Designing a nanobody against ferrous iron transport protein A

How do you cover a surface where greasy side chains, acidic groups and backbone atoms lie side by side? Burying hydrocarbon is favorable, but any polar group buried with it gives up water and needs a new partner. That is the problem at this site on ferrous iron transport protein A from Flavobacterium.

Here is the target: MSEYNASILKKGQSAQITDINIDEIPLKLIEMGCLPGNDIELIQIAPMGDPLFFNVNDSKVAIRKKTASAIYINQESIK

And here is our starting binder, a nanobody: QVQLQESGGGLVQAGGSLRLSCAVSGIIFSLAWLYWYRQAPGKQRELVAIISKSGSTLYADSAKGRFTISRDNTKNTVYLQMDNLKPEDTAVYYCNAQYDLKRYWGQGTQVTVSS

Here is the predicted structure of the unmutated complex.
């Protein structure tokens, strides 16, 4: 099984979230809108390459690459 | 056409219980994520509970230990069991389904908890 996730987005790309691993995602991110059906956009990458800065549901949030890999996206929705 | 119909709201005394139901039609229910939100007067709508398509659950801090979300895929219905209700639980409760990358909202059901 191969699934695309938010950690593979390039700067400026957005995609729609299809699923999340609830056990790997902090509740705070879920409350901010890291949920199936919402868009997630990579805004910027920290100078050291981690964390990643995303826009989710009009909120800006820093997410570690490991955590972003538990946010699954629709490959065909990447734009 | 997708429809979500909440029921089970009403007036209850503090410490009491209510069970909310949301009947869903127009989607393949077993593939949907189901949510309960609530909105008190003058406040922003807030998440209460989530149940994933696989049955995993998550609760907001305000709901933990008192509320239980569940689903019955044979009846296309999601439930919110609310126990030990407090006046601050007073709100309109909304059912929400995510299916096929779209979100659908119910009309809401009023829950009023009197002291």
């Amino acid at each position: 099984m191969s699934e695309y996730n938010a950690s593979i987005l390039k700067k400026g790309q957005s995609a729609q979230i299809t699923d999340i691993n609830i056990d790997e995602i902090p509740l705070k991110l879920i409350e901010m809108g890291c949920l199936p059906g919402n868009d997630i956009e990579l805004i910027q990458i920290a100078p050291m390459g981690d964390p990643l800065f995303f826009n989710v549901n009009d909120s800006k949030v820093a997410i570690r690459k490991k955590t972003a890999s538990a946010i699954y996206i629709n490959q065909e929705s990447i734009k | 056409q997708v429809q979500l119909q909440e029921s089970g709201g009403g007036l209850v005394q503090a410490g009491g219980s209510l069970r909310l139901s949301c009947a869903v039609s127009g989607i393949i229910f077993s593939l949907a994520w189901l949510y309960w939100y609530r909105q008190a007067p003058g406040k922003q709508r807030e998440l209460v509970a989530i149940i994933s398509k696989s049955g995993s659950t998550l609760y907001a801090d305000s709901a933990k230990g008192r509320f239980t979300i569940s689903r019955d895929n044979t009846k296309n219905t999601v439930y919110l069991q609310m126990d030990n209700l407090k006046p601050e639980d007073t709100a309109v409760y909304y059912c929400n389904a995510q299916y096929d990358l779209k979100r659908y909202w119910g009309q809401g059901t009023q829950v009023t908890v009197s002291s």

Every structure and outcome here is a computational prediction, with no measurement behind it. Numbering runs sequentially along each chain and follows no antibody scheme.

At the outset, the binder's CDR1 loop rests on target D19, I20, I22, L35 and P36. CDR2 meets target I22, L27 and I30, while CDR3 reaches target Q16 and P36. A script picks the swaps, all in the binder, and each round is made from, and compared with, the best design so far.

Round 1. We swap L to K at position 58 and Q to N at position 98. The leucine, in CDR2, packs against target I22, L27 and I30, and the glutamine, in CDR3, against target P36. The modelled interface improves, and we keep both swaps. K58 retains that packing and hydrogen-bonds to the backbone of target I22 and I25, while N98 bonds to the backbone of P36. Lysine probably suits this spot by pairing a greasy stem with a polar tip, though either swap could explain the gain.

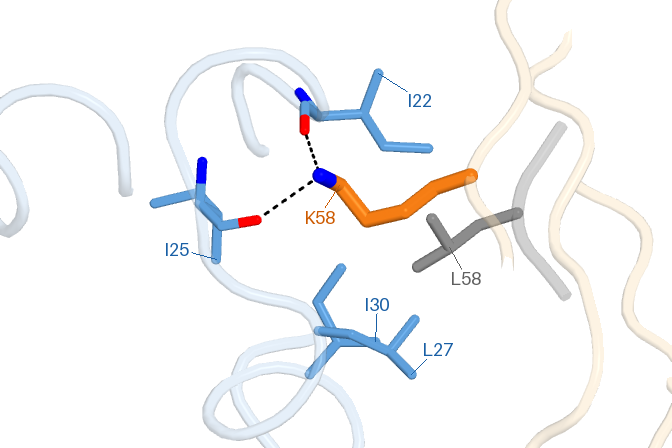
L to K at position 58 beside target I22, I25, L27 and I30, with the old side chain gray, the new one orange and target residues blue. In every panel, a dashed line is a polar contact in that particular model; the text goes by what most predictions agree on, which may be fewer bonds.

Round 2. Next comes I to Q at position 50, where the CDR2 isoleucine lies against target I22 and I30. The modelled interface deteriorates sharply, so isoleucine stays. There is no reliable pose to inspect, but an amide between two hydrocarbon side chains would likely lose its water and get little back.

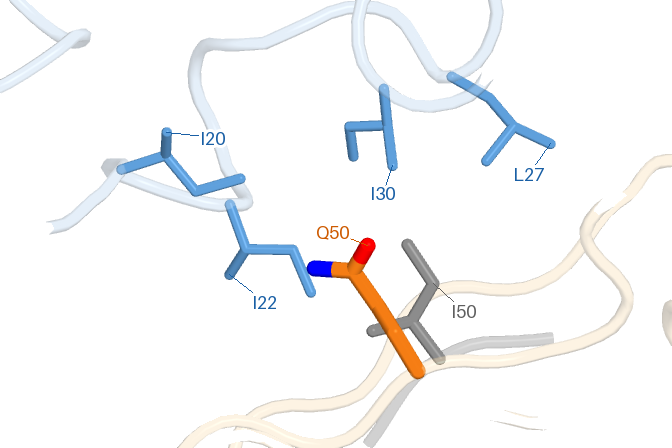
I to Q at position 50, with target I20, I22, L27 and I30.

Round 3. We try S to D at position 52 and D to N at position 100. Neither original residue holds a steady contact with the target. The modelled interface is essentially unchanged, and neither swap is kept. D52 only grazes target I22 and N100 finds no lasting partner, so both seem peripheral here.

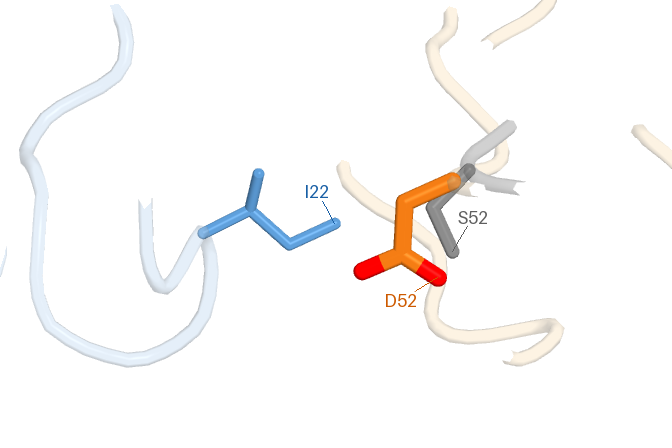
S to D at position 52, near target I22.

Round 4. Now we make Y to R at position 35 and L to V at position 101. The CDR1 tyrosine rests on the target's own L35, and the CDR3 leucine now covers target P36 and G37. This time the modelled interface deteriorates badly, and we drop the pair. No dependable pose emerges. Arginine may put charge against a greasy surface, or valine may fall short of the target's loop.

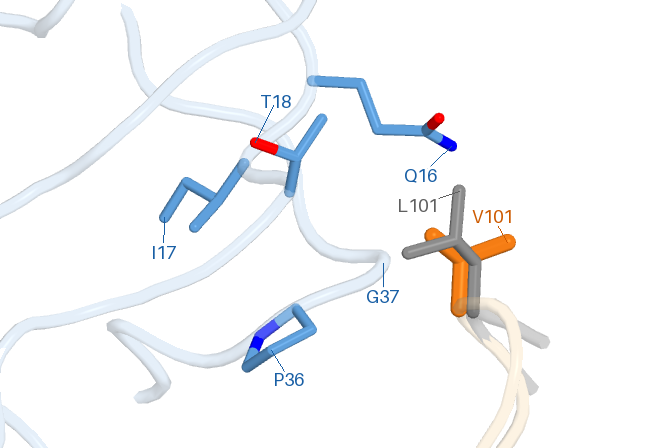
L to V at position 101, with target Q16, T18, P36 and G37.

Round 5. The swaps are I to N at position 50 and L to S at position 101, replacing residues that touch target I22 and I30, and P36 and G37, respectively. A steep deterioration of the modelled interface follows, and both are discarded. The binder has no convincing placement. Asparagine echoes the earlier amide at position 50, so we cannot tell how much the serine costs.

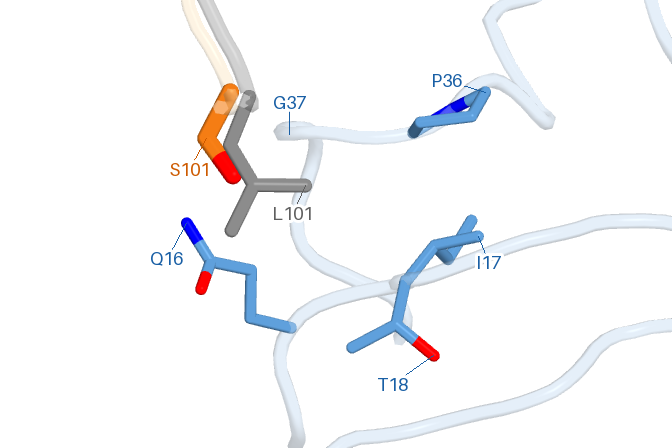
L to S at position 101, laid onto the earlier design's pose, with target Q16, T18, P36 and G37.

Round 6. We take S to M at position 56, which just brushes target I22, and L to N at position 101, over target P36 and G37. The modelled interface deteriorates greatly, and we keep neither. Again the pose is uncertain. Losing L101 is the common thread of three setbacks, although a second swap accompanies it each time.

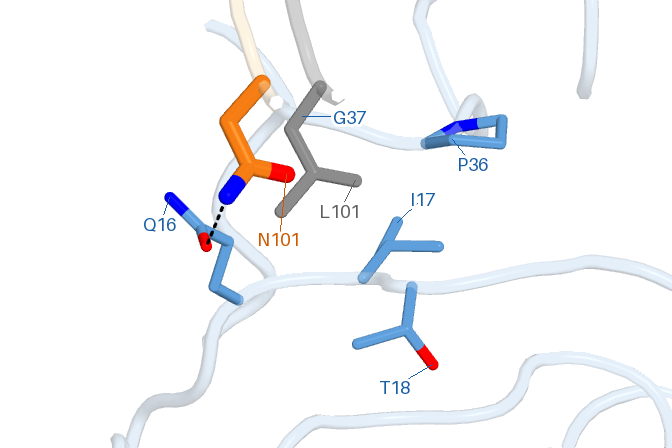
L to N at position 101, with target Q16, T18, P36 and G37.

Round 7. Consider Y to L at position 35 and K to R at position 53. The tyrosine leans on target L35, and the CDR2 lysine has no stable partner. Here the modelled interface improves, and both go forward. The new leucine still meets target L35, R53 forms a salt bridge with target D19, and binder L47 gains a backbone hydrogen bond to target E31. A snugger hydrophobic fit and the charge pair are both plausible causes.

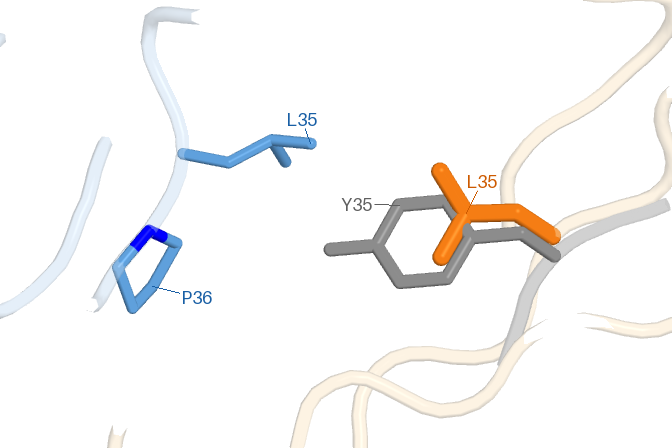
Y to L at position 35, with target L35 and P36.

Round 8. We swap R to F at position 53, which pairs with target D19, and L to E at position 101, which covers target P36 and G37. The modelled interface deteriorates severely, so both are set aside. With no trustworthy pose, we can only infer why: phenylalanine cannot form the salt bridge, and glutamate brings charge to a proline ring.

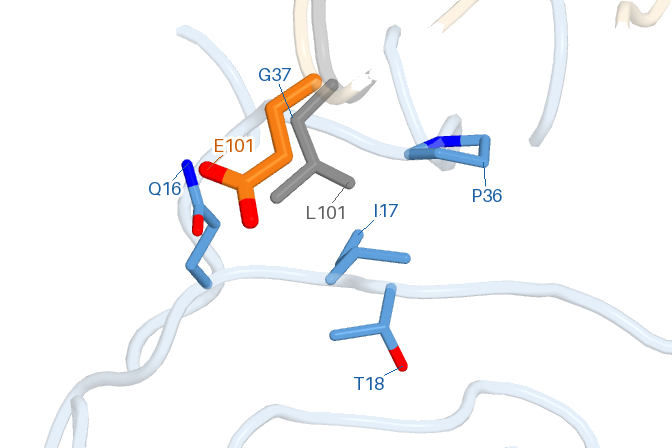
L to E at position 101, laid onto the earlier design's pose, with target Q16, T18, P36 and G37.

Round 9. S to D at position 52 returns, alongside R to Q at position 103 in CDR3. The serine skims target I22, and the arginine by now only skims target L35 and N38. We see the modelled interface improve, and adopt both. D52 packs against I22, while Q103 lightly touches target L35. These small shifts in contact do not readily explain the gain.

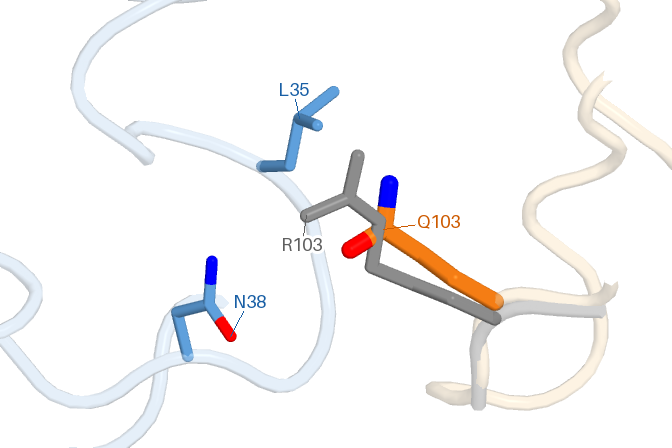
R to Q at position 103, with target L35 and N38.

Round 10. We make W to M at position 33, where the CDR1 tryptophan currently sits against target I20 and I22. The modelled interface improves, and methionine stays. M33 touches target I20 and P36, though binder K58 loses its bond to the I25 backbone. This swap earns the credit alone, perhaps because a flexible chain settles between I20 and P36 more easily than a rigid ring.

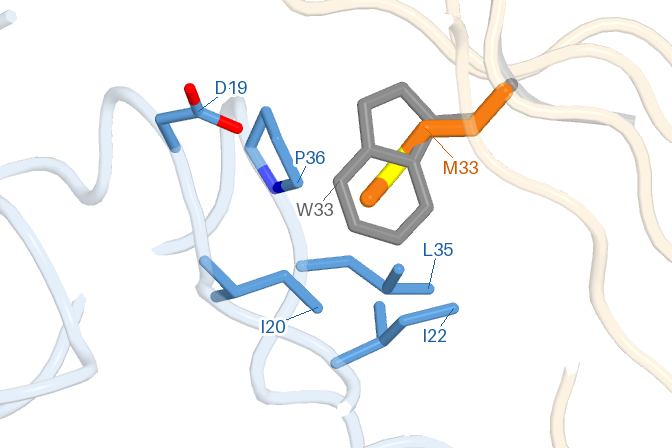
W to M at position 33, with target D19, I20, I22, L35 and P36.

Round 11. Next are D to H at position 52, which lies on target I22, and R to T at position 53, which bridges to target D19. The modelled interface holds level, and we keep the earlier pair. T53 makes no steady contact, but H52 hydrogen-bonds to D19 and the I20 backbone, and binder S56 to target D23. These bonds may compensate for the lost salt bridge.

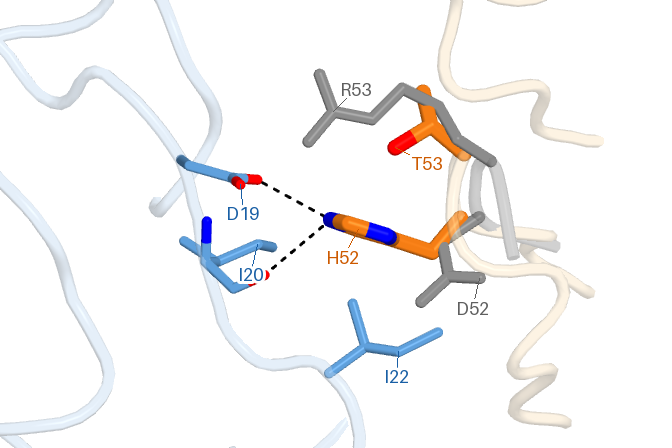
D to H at position 52 and R to T at position 53, with target D19, I20 and I22.

Round 12. We try I to L at position 50, against target I22 and I30, and T to Q at position 57, which grazes I22. Little changes in the modelled interface, and neither is adopted. Both new residues make much the same contacts as the old. Position 50 apparently cares more about hydrophobicity than about exact branching.

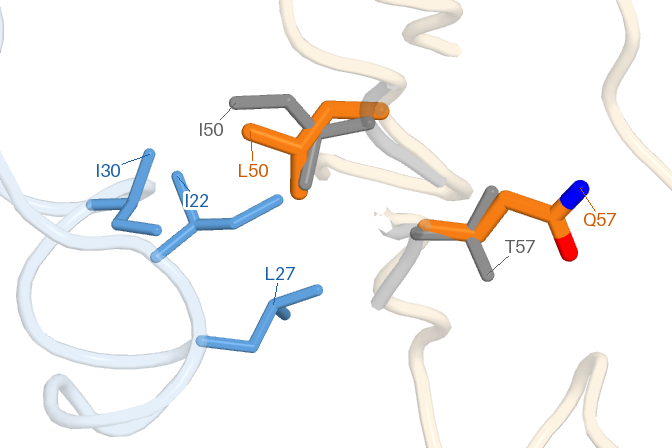
I to L at position 50 and T to Q at position 57, with target I22, L27 and I30.

Round 13. Now come S to R at position 56, which has settled against target I22, and L to H at position 101, over target P36 and G37. The modelled interface deteriorates, and we leave both behind. R56 gains a hydrogen bond to target N21 and a salt bridge with D23. However, H101 touches target Q16 and G37, and both it and binder M33 lose P36. Uncovering that proline may outweigh the new polar bonds.

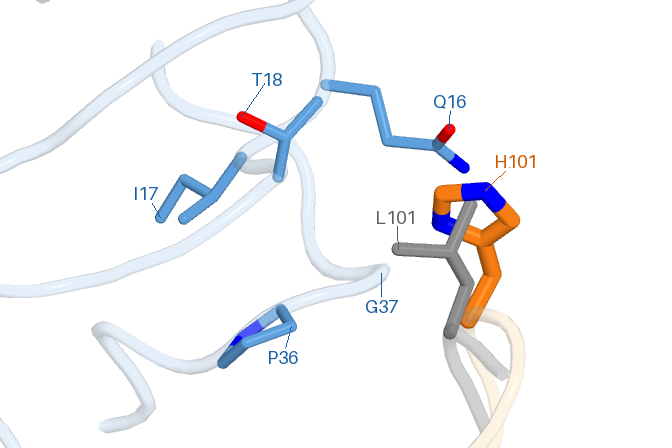
L to H at position 101, with target Q16, T18, P36 and G37.

Round 14. We swap D to S at position 52, where the aspartate rests on target I22. The modelled interface stays about the same, and we retain aspartate. Serine makes the same contact. This suggests that the gain in round 9 owes more to position 103, although the design has changed since then.

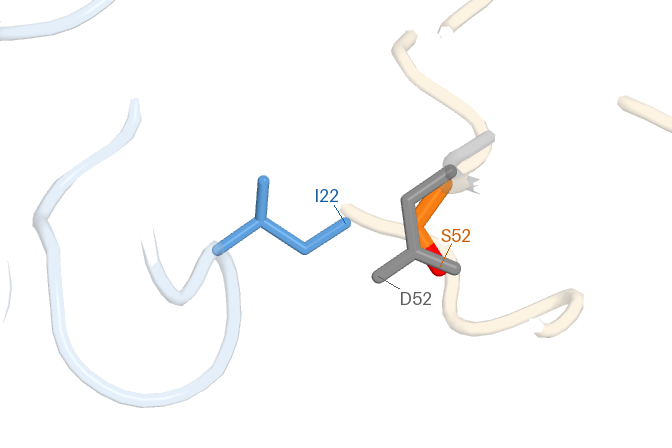
D to S at position 52, beside target I22.

Round 15. Take L to V at position 35, against target L35, and L to F at position 101, against target P36 and G37. The result is a large deterioration of the modelled interface, and we keep both leucines. V35 loses steady contact, while F101 lies on target Q16 and T18. Either a shortened reach or a displaced ring could be responsible.

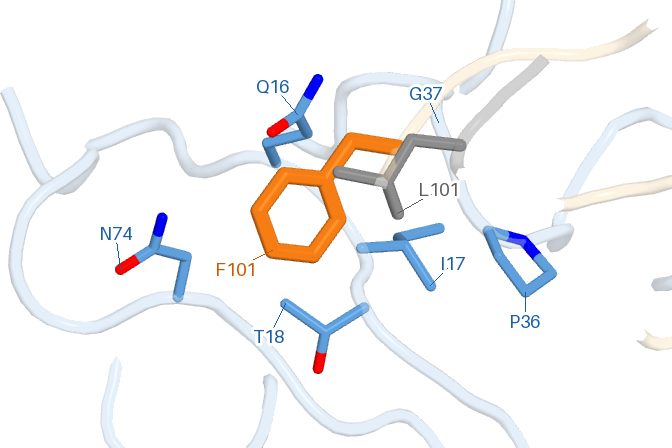
L to F at position 101, with target Q16, T18, P36, G37 and N74.

Round 16. We make L to F at position 101 alone, again replacing the leucine over target P36 and G37. The modelled interface is about as good as before, and leucine stays. F101 keeps both contacts and adds target T18. So the ring can fit, and the preceding loss points to valine at position 35, alone or in combination with it.

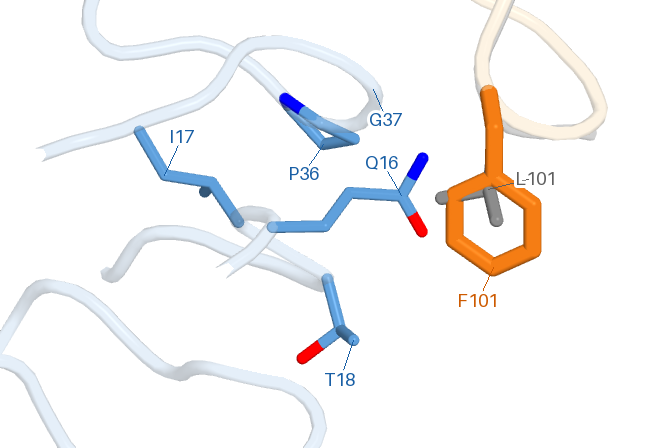
L to F at position 101, with target Q16, T18, P36 and G37.

The best design overall is the one from round 10: QVQLQESGGGLVQAGGSLRLSCAVSGIIFSLAMLLWYRQAPGKQRELVAIIDRSGSTKYADSAKGRFTISRDNTKNTVYLQMDNLKPEDTAVYYCNANYDLKQYWGQGTQVTVSS

It carries M33, L35, D52, R53, K58, N98 and Q103. Its modelled interface is confidently placed and greatly improved over the start.

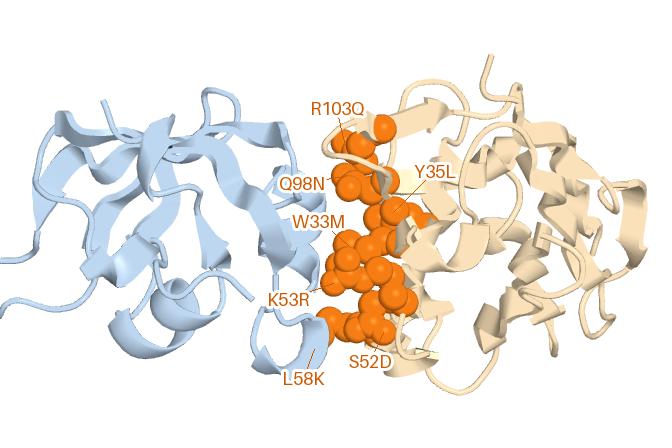
The final complex, with the target pale blue, the binder pale orange and side chains that differ from the start as orange spheres.

So what does this target want? The predictions favor hydrophobic cover on two patches. Target I22, L27 and I30 take the binder's framework L47, isoleucine or leucine at position 50, and the stem of K58. Target I20, L35, P36 and G37 take methionine at binder position 33, leucine at 35, and leucine or phenylalanine at 101.

Around that cover, the favored designs place K58 and N98 where they can bond to target backbone, and offer target D19 a partner, either R53 or H52. Position 52 is otherwise forgiving, and glutamine seems preferable to arginine at 103. Binder E46 remains near the like charge of target E31, at an untested cost.

The predictions argue against an amide at position 50 and, less directly, against short or charged side chains at 35 and small or polar ones at 101. They give no support to trading the packing on target P36 for extra polar bonds nearby.